Q: Which surface of the target does this antibody cover?

A: The target is the carrier domain of enniatin synthetase from Fusarium oxysporum. The binder, an antibody Fv, covers a mostly helical face and its adjoining loops, where hydrophobic side chains lie among polar and charged ones. Every structure and binding outcome here is a computed prediction, with no assay behind it.

Q: The target sequence is: SSGTDTETKLESIWITSLDLEPGSANMSATFFEMGGNSIIAIKMVNMARSNGIELKVSDIYQNPTLAGLKAIVIGTS

The starting design is: VH: QITLKESGPTLVKPTQTLTLTCTFSGFSLTTGGVEISWIRQPPGKALEWLALIDWNDKKYNNPSLKSRLTVTKDTSKNQVVLTMTNMDPVDTATYYCARTIFALVFGYWGQGTLVTVSS VL: DIQMTQSPSSLSTSVGDRVTITCRASQGILDLLAWYQQKPGKAPKLLIYEADSLRSGVASRFSGSGSGTDFTFTISSLQPEDVATYFCQQNYSEPPTFGQGTKLEIK

This is the structural model for those sequences.
């Protein structure tokens, strides 16, 4: 299914952007609680685009949890 | 009620070190996601982003000026300090501190302070 | 670094006229572009972000459009208080970079 593939890609992008350990994603922690900032947010959007995922910088700020972002990208895929 | 104000010397000699302080109110650098940048504007020229410090004490410098810039903060005083070494006449500019609203988009600015580098 | 090129460099027009300013990026920047207004002796004021999103409290006569490399800023009906210099800024990559500006005057 494309939705599951998209969610898996987004989770990988989240881990990579925030320099987290593989498998350490926390669905309810915010981007900022995990150490995010403007520079990291831009990096995440660029990685999402490289993987065919439509994600805006404003999406990260308005829905800052991995769960929230997964919901957004499923709705657009 | 969000305000920022730059302070420091207005005249600096070549080779000297510039130290500027940004004093702000209406928010705290302990709040997640809050970031302060330094941005300068030479007379009649484009704005140039210099550096950023965030609530988590992560620091980023413009690569073109990287070794000359140090940014620090004192959250108890609501201050951010920029230090720029080896000043040159080409560094004459108005220096601003600004708060990012998100992703390097600058929604709140100080009035700026003109720094002239001259013998 | 991503170069931002604005045109025109200056513009003189009449109250009530439609004003159009363009900004071109040296590479694709998605919609990650902001527009600022700067009056003499003052700091820039953010008007538009993400190419076409109007900041809260900014007059509706201001608008933006574009994506990729070519962006347009429009004032639908020029007002006397709009005399200023206008700048674009990309926030696609570090370092963020700014256009040289367009100085807008009233005839």
């Amino acid at each position: 299914s494309s939705g599951t593939d998209t969610e898996t890609k987004l989770e990988s992008i989240w881990i990579t952007s925030l320099d987290l350990e593989p498998g350490s994603a926390n669905m309810s922690a915010t981007f900022f609680e995990m150490g995010g900032n403007s520079i990291i947010a831009i990096k995440m959007v660029n990685m999402a685009r490289s993987n065919g995922i439509e994600l805006k910088v404003s999406d990260i700020y308005q829905n800052p949890t991995l769960a929230g972002l997964k919901a957004i990208v499923i709705g657009t895929s | 009620q969000i305000t920022l104000k730059e302070s420091g010397p207005t005249l600096v000699k070549p080779t000297q070190t510039l130290t500027l302080t940004c004093t702000f109110s209406g928010f705290s650098l302990t709040t997640g996601g809050v970031e302060i940048s330094w941005i300068r504007q030479p007379p009649g020229k484009a704005l140039e982003w210099l550096a950023l410090i965030d609530w988590n004490d992560k620091k980023y410098n413009n690569p073109s000026l990287k070794s000359r810039l140090t940014v620090t903060k004192d959250t108890s005083k609501n201050q951010v300090v920029l230090t720029m070494t080896n000043m040159d006449p080409v560094d004459t500019a108005t220096y601003y501190c600004a708060r990012t609203i998100f992703a390097l988009v600058f929604g709140y600015w100080g009035q700026g302070t003109l720094v002239t580098v001259s013998s | 670094d991503i170069q931002m090129t604005q045109s025109p460099s200056s513009l003189s027009t009449s109250v009530g006229d439609r004003v159009t300013i363009t900004c071109r990026a040296s590479q694709g920047i998605l919609d990650l572009l902001a527009w600022y207004q700067q009056k003499p002796g003052k700091a820039p004021k953010l008007l538009i972000y993400e190419a076409d999103s109007l900041r809260s409290g900014v007059a509706s006569r201001f608008s933006g459009s574009g994506s990729g490399t070519d962006f347009t800023f429009t004032i639908s009906s020029l007002q006397p208080e709009d005399v200023a210099t206008y700048f674009c800024q990309q926030n696609y990559s570090e370092p963020p970079t700014f256009g040289q500006g367009t100085k807008l005057e009233i005839k």

How do they meet?

A: H: and L: mark the antibody's heavy and light chains, target residues have no prefix, and numbering is sequential along each chain. CDR-H1 and CDR-H2 meet the stretch from F32 to I39, while CDR-H3 lies among S38, I39, I42, V57 and Y61. The light chain reaches I39, N46, R49, V57 and S58. Each trial makes a swap in the best design so far, the baseline.

Q: Take this claim: the H:E35S variant and the baseline are predicted to bind about equally. True or false?

A: True, about equally, so the baseline stays. In CDR-H1, H:E35 hydrogen-bonds to the side chain and backbone of S38, which the shorter serine hardly reaches. H:L104 also loses its backbone bond to S38, while L:D31 gains a salt bridge to K56, possibly offsetting the losses.

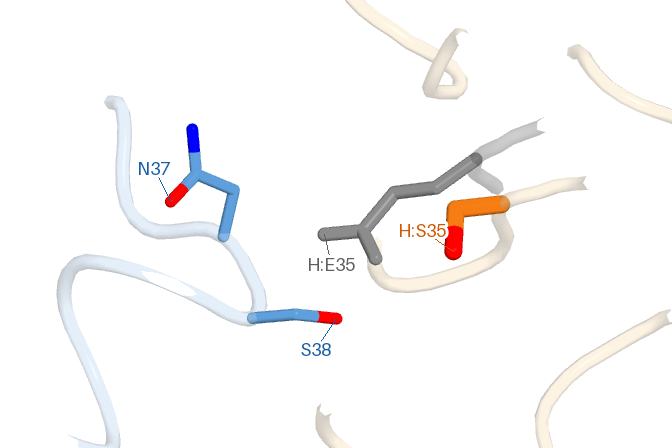
H:E35S beside N37 and S38, with the old side chain gray, the new one orange and target residues blue. Dashes in these pictures mark polar contacts in a single prediction; the text counts only contacts that most of the models share.

Q: Does L:S93G give better predicted affinity than the baseline has?

A: No, about equal affinity. This CDR-L3 serine only grazes I42, and glycine makes no lasting contact, so there seems little to lose. A salt bridge from L:D31 to K56 appears here too, without evident benefit.

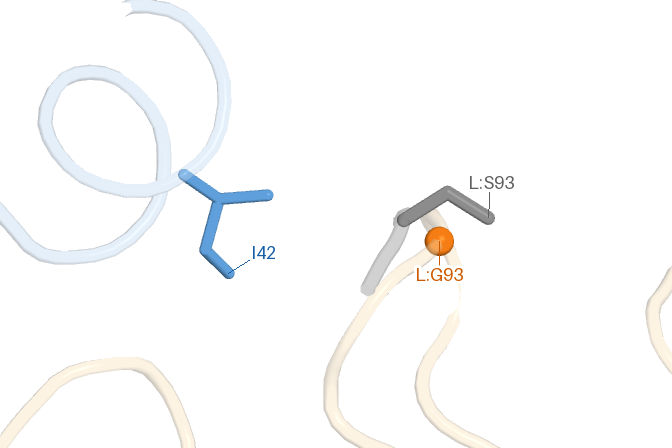
L:S93G, shown with target residue I42.

Q: Would you expect L:S93V to loosen the binder's hold?

A: No, the modelled hold is unchanged. Valine brushes I42 and N46, hardly engaging the target more than serine does. The position appears peripheral, and serine stays.

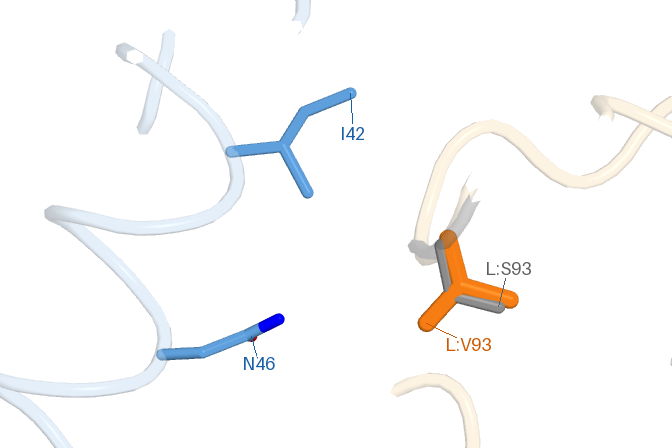
L:S93V, shown with target residues I42 and N46.

Q: Is the binder improved by L:Y92N?

A: It appears so: predicted binding is better, and this becomes the baseline. The CDR-L3 tyrosine rests against N46 and hydrogen-bonds to it through its own backbone. Asparagine makes a hydrogen bond to N46 without that bulk, and a compact amide may suit this polar neighbour. The L:D31 bridge to K56 also forms, though it brings no gain in the earlier trials.

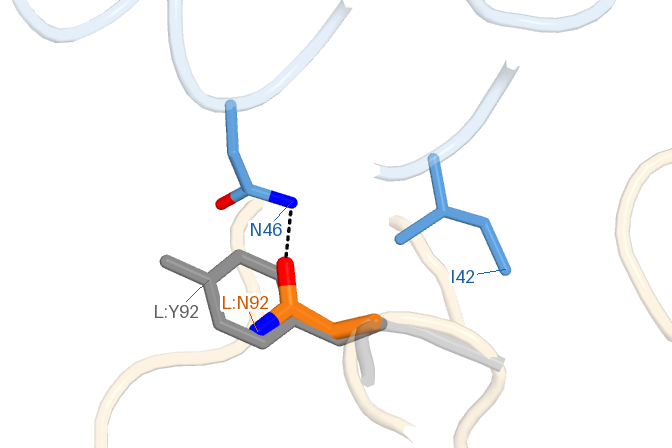
L:Y92N, shown with target residues I42 and N46.

Q: Would the H:A103N variant outcompete the baseline for the target?

A: No, it is predicted to lose. In CDR-H3, H:A103 nestles against I42 and V57, with backbone hydrogen bonds to S38 and Y61. Asparagine loses the bond to S38, and light-chain contacts with R49, K56 and V57 also drop away. A larger, polar side chain probably fits this partly hydrophobic spot poorly.

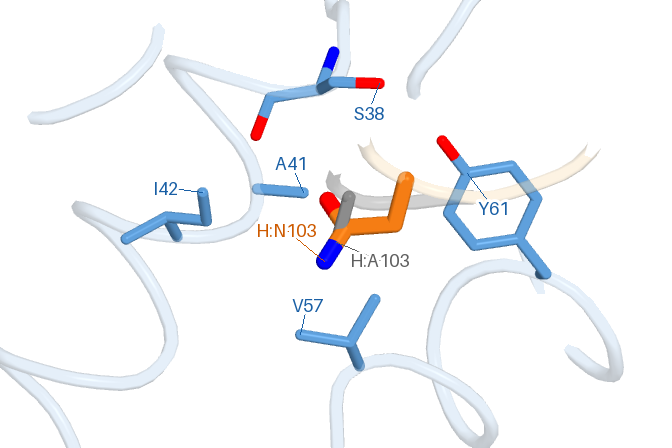
H:A103N among target residues S38, A41, I42, V57 and Y61.

Q: True or false: the H:E35Q variant and the baseline are expected to bind about equally?

A: True. Glutamine still hydrogen-bonds to S38, although glutamate's bond to that residue's backbone goes, and H:L104 loses contact with S38 and I39. Together with the serine result, this suggests the negative charge is dispensable.

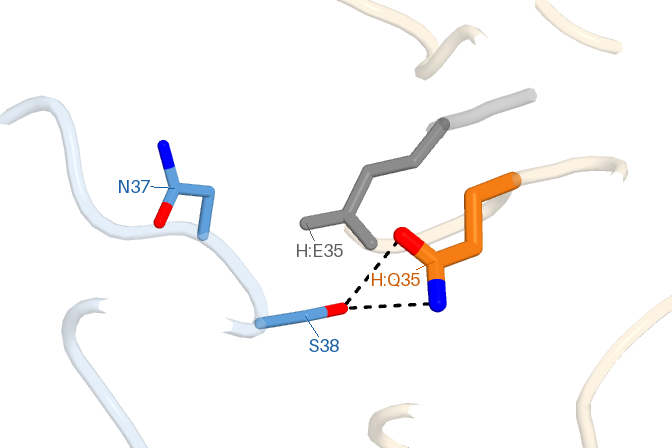
H:E35Q, shown with target residues N37 and S38.

Q: Does L:D31Q improve on the baseline's affinity?

A: No, computed affinity is about equal. In the baseline, this CDR-L1 aspartate forms salt bridges with R49 and K56, whereas neutral glutamine merely skims K56. Surface salt bridges often yield little because water competes for the charges, which may apply here.

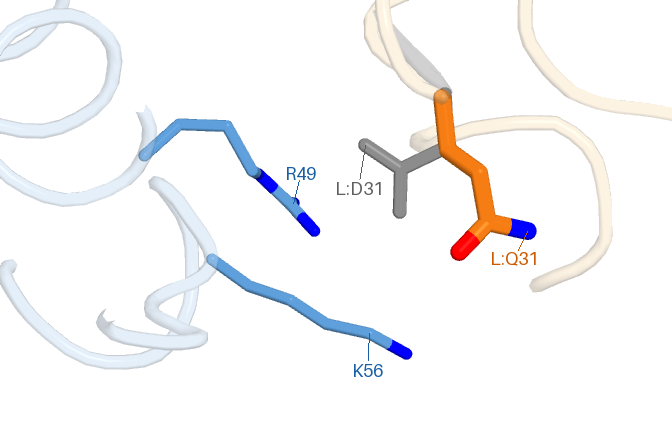
L:D31Q, shown with target residues R49 and K56.

Q: Would you expect H:K58Q to weaken the grip?

A: No, the predicted grip is unchanged. In this baseline the CDR-H2 lysine has only glancing contact with G35, N37 and I40. Glutamine touches G35 and N37 just as lightly, so neither seems to contribute much.

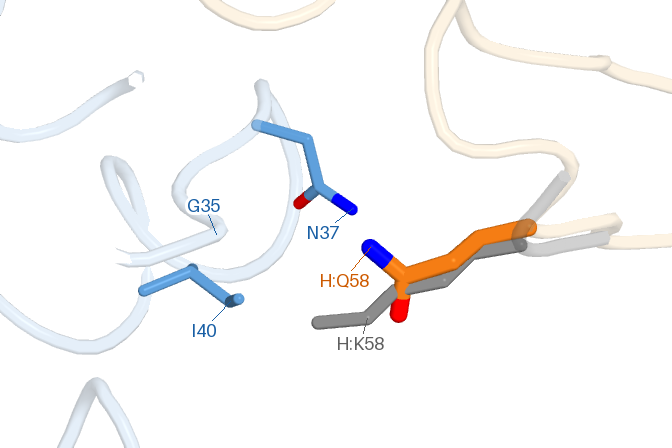
H:K58Q, shown with target residues G35, N37 and I40.

Q: Is L:L30M an improvement?

A: It appears not; predicted binding stays level. Methionine lies against R49 as the CDR-L1 leucine does, plausibly offering a similar hydrophobic surface to the arginine's long side chain. The hydrogen bond from L:N92 to N46 disappears at no apparent cost.

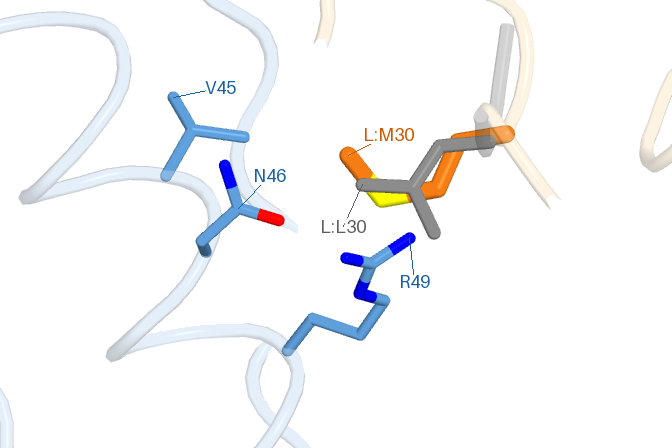
L:L30M, shown with target residues V45, N46 and R49.

Q: Would the L:E50Y variant outcompete the baseline?

A: Plausibly not; they look evenly matched in the predictions. In CDR-L2, glutamate contacts K56 and hydrogen-bonds to the S58 side chain and the backbone of V57 and S58. Tyrosine simply leans on S58, and the L:D31 salt bridges and the L:N92 bond to N46 go too. The ring may compensate, but the contacts do not readily explain the tie.

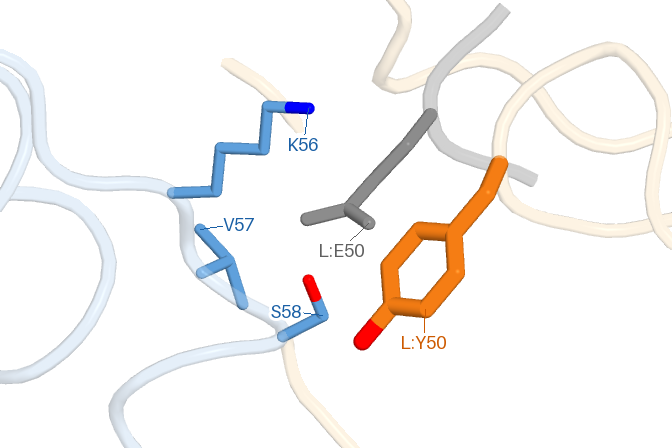
L:E50Y, shown with target residues K56, V57 and S58.

Q: Another claim: the H:W55L variant matches the baseline in predicted binding. True or false?

A: False; it is predicted to bind better, and the swap joins L:Y92N in the baseline. The CDR-H2 tryptophan sits against F32, while leucine has no stable target contact. H:A103 now settles against S38 and Y61 but loses its backbone bond to S38, and H:L104 leaves I39. Removing the bulky ring may let the loops seat differently, though the cause is unclear.

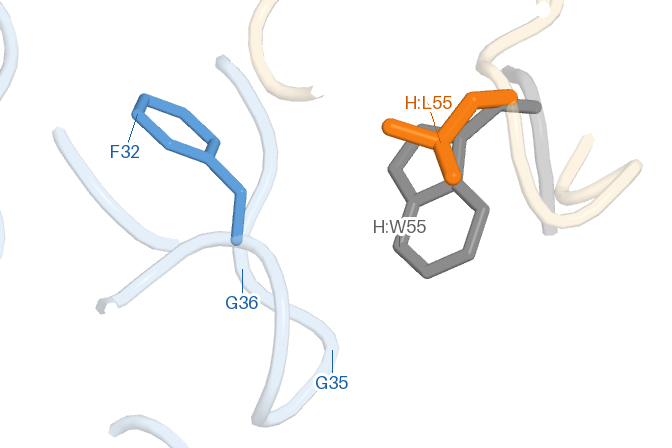
H:W55L, shown with target residues F32, G35 and G36.

Q: Does L:L30V give better affinity than this new baseline has?

A: No, poorer predicted affinity, so leucine stays. Here leucine reaches N46 and R49, while valine keeps only R49. The L:N92 bond to N46 is lost, and the CDR-H3 contacts shift back to their previous arrangement. Since methionine is tolerated, the short, branched valine may lack the necessary reach.

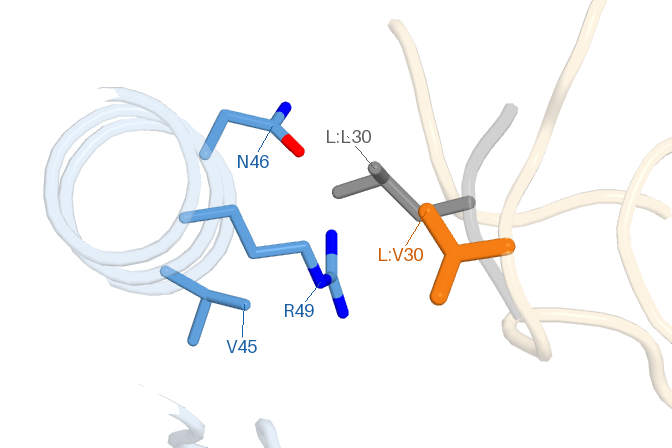
L:L30V, shown with target residues V45, N46 and R49.

Q: Would you expect H:Y60T to loosen the hold?

A: No, the computed hold is much the same. The CDR-H2 tyrosine hydrogen-bonds to N37 and lies against N37 and I39; threonine only brushes I39. H:D54 also loses close contact with N37, and H:K58 its bond to the G35 backbone. This patch apparently matters less than its contacts suggest.

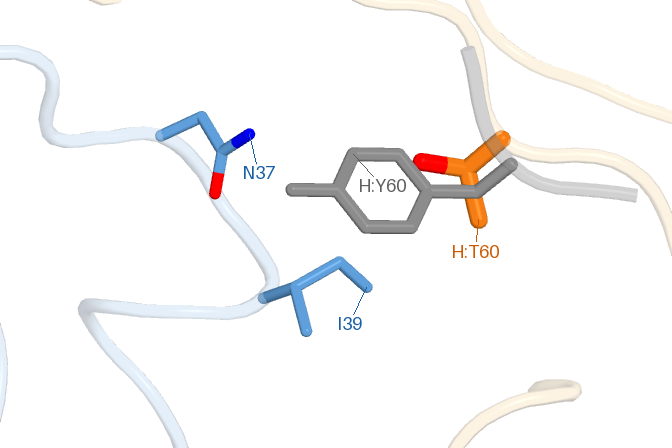
H:Y60T, shown with target residues N37 and I39.

Q: Is the binder improved by H:G33W?

A: It appears not; predicted binding worsens. The CDR-H1 glycine scarcely meets F32 and Y61, and tryptophan presses against both. However, H:A103 trades its snug fit against S38 and Y61 for a backbone bond to S38, and L:D31 loses its bridge to R49. Despite added contacts from H:F102 and H:L104, the ring may push the interface out of a better arrangement.

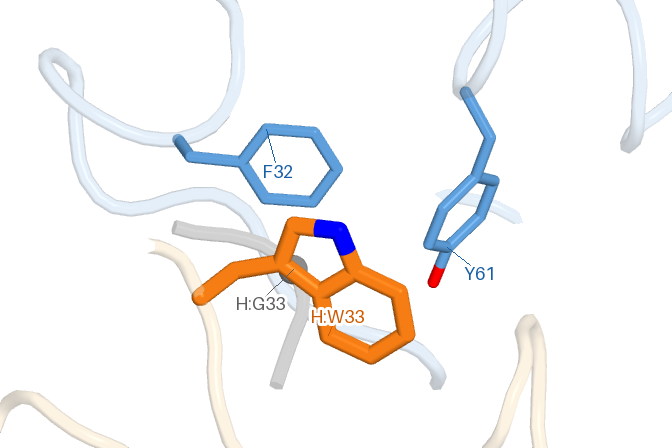
H:G33W, shown with target residues F32 and Y61.

Q: Would the H:A103G variant beat the baseline in competing for the target?

A: Yes, the predictions suggest it would, and the swap is carried forward. Alanine's close contacts with S38, I42 and Y61 give way to a hydrogen bond from the glycine backbone to Y61. H:L104 regains I39 while losing its backbone bond to S38. With asparagine worse and glycine better, a reasonable inference is that space is tight, and glycine's flexibility may help the loop fit.

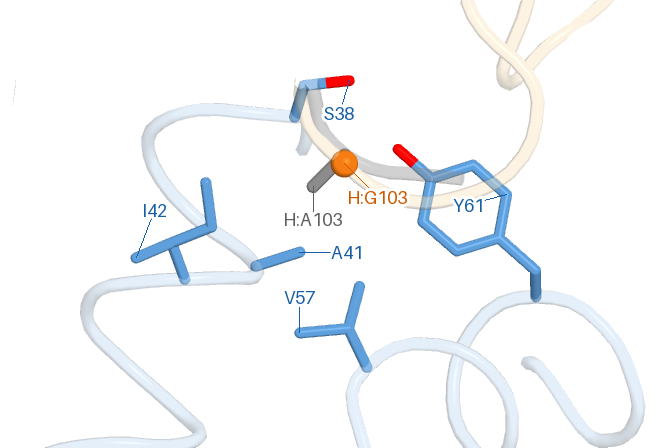
H:A103G among target residues S38, A41, I42, V57 and Y61.

Q: The L:E50D variant and the baseline should bind about equally in the predictions. True or false?

A: False; the variant is predicted to bind worse. Aspartate keeps the charge but is a carbon shorter. It loses glutamate's hydrogen bonds to V57 and S58, leaving faint contact with K56 and S58. Tyrosine, tolerated in an earlier baseline, still rests on S58, so reach seems more important than charge.

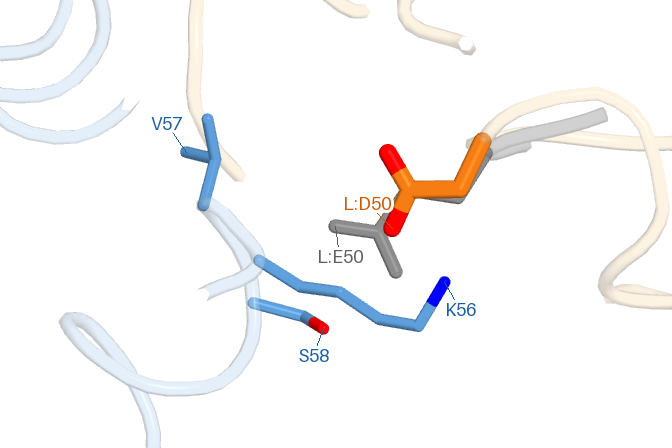
L:E50D, shown with target residues K56, V57 and S58.

Q: Does H:F102S raise affinity above the baseline's?

A: No, predicted affinity is about equal. The CDR-H3 phenylalanine lies against S58 and Y61, whereas serine hydrogen-bonds to the S58 backbone. That polar contact may make up for the missing ring.

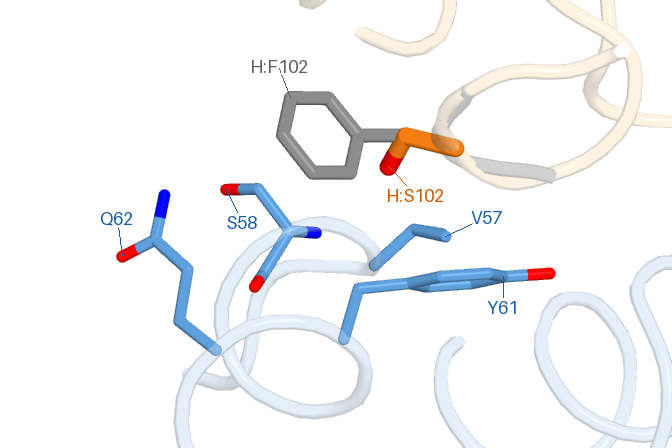
H:F102S, shown with target residues V57, S58, Y61 and Q62.

Q: Would you expect H:L104M to slacken the binder's hold?

A: No, the modelled hold is unchanged. At this CDR-H3 position, methionine covers S38, I39 and I42 just as leucine does. Either hydrophobic side chain seems to suit the isoleucines, and leucine stays.

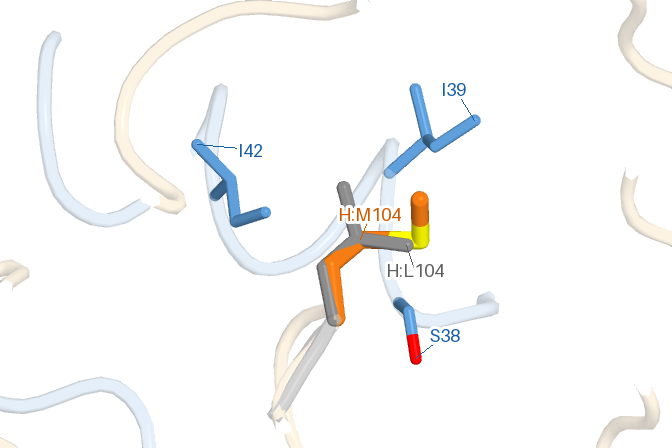
H:L104M, shown with target residues S38, I39 and I42.

Q: Which design ranks highest overall?

A: The one carrying L:Y92N+H:W55L+H:A103G. It is predicted to bind far better than the start, and its interface is modelled with confidence. Its sequence is: VH: QITLKESGPTLVKPTQTLTLTCTFSGFSLTTGGVEISWIRQPPGKALEWLALIDLNDKKYNNPSLKSRLTVTKDTSKNQVVLTMTNMDPVDTATYYCARTIFGLVFGYWGQGTLVTVSS VL: DIQMTQSPSSLSTSVGDRVTITCRASQGILDLLAWYQQKPGKAPKLLIYEADSLRSGVASRFSGSGSGTDFTFTISSLQPEDVATYFCQQNNSEPPTFGQGTKLEIK

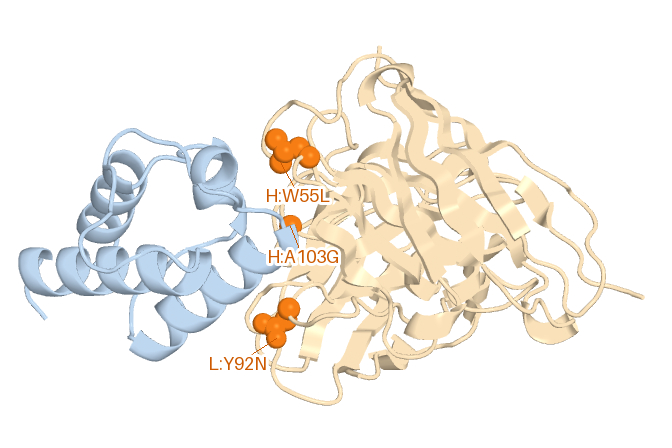
The final complex, with the target pale blue, the binder pale orange and side chains that differ from the start as orange spheres.

Q: What does this target want from a binder?

A: The predictions favor a close-fitting CDR-H3, with H:G103 offering its backbone to Y61 and leucine or methionine at H:104 covering I39 and I42. Near F32 they favor less bulk: glycine at H:33 and leucine at H:55 each outrank tryptophan. On the light chain they favor asparagine over tyrosine at L:92 facing N46, leucine or methionine at L:30 against R49, and a side chain at L:50 long enough to reach S58, such as glutamate or tyrosine.

Positions H:35, H:58, H:60, H:102, L:31 and L:93 tolerate the swaps tried, each made singly. The choices to avoid, by these predictions, are tryptophan beside F32, asparagine at H:103, and shortening to valine at L:30 or aspartate at L:50.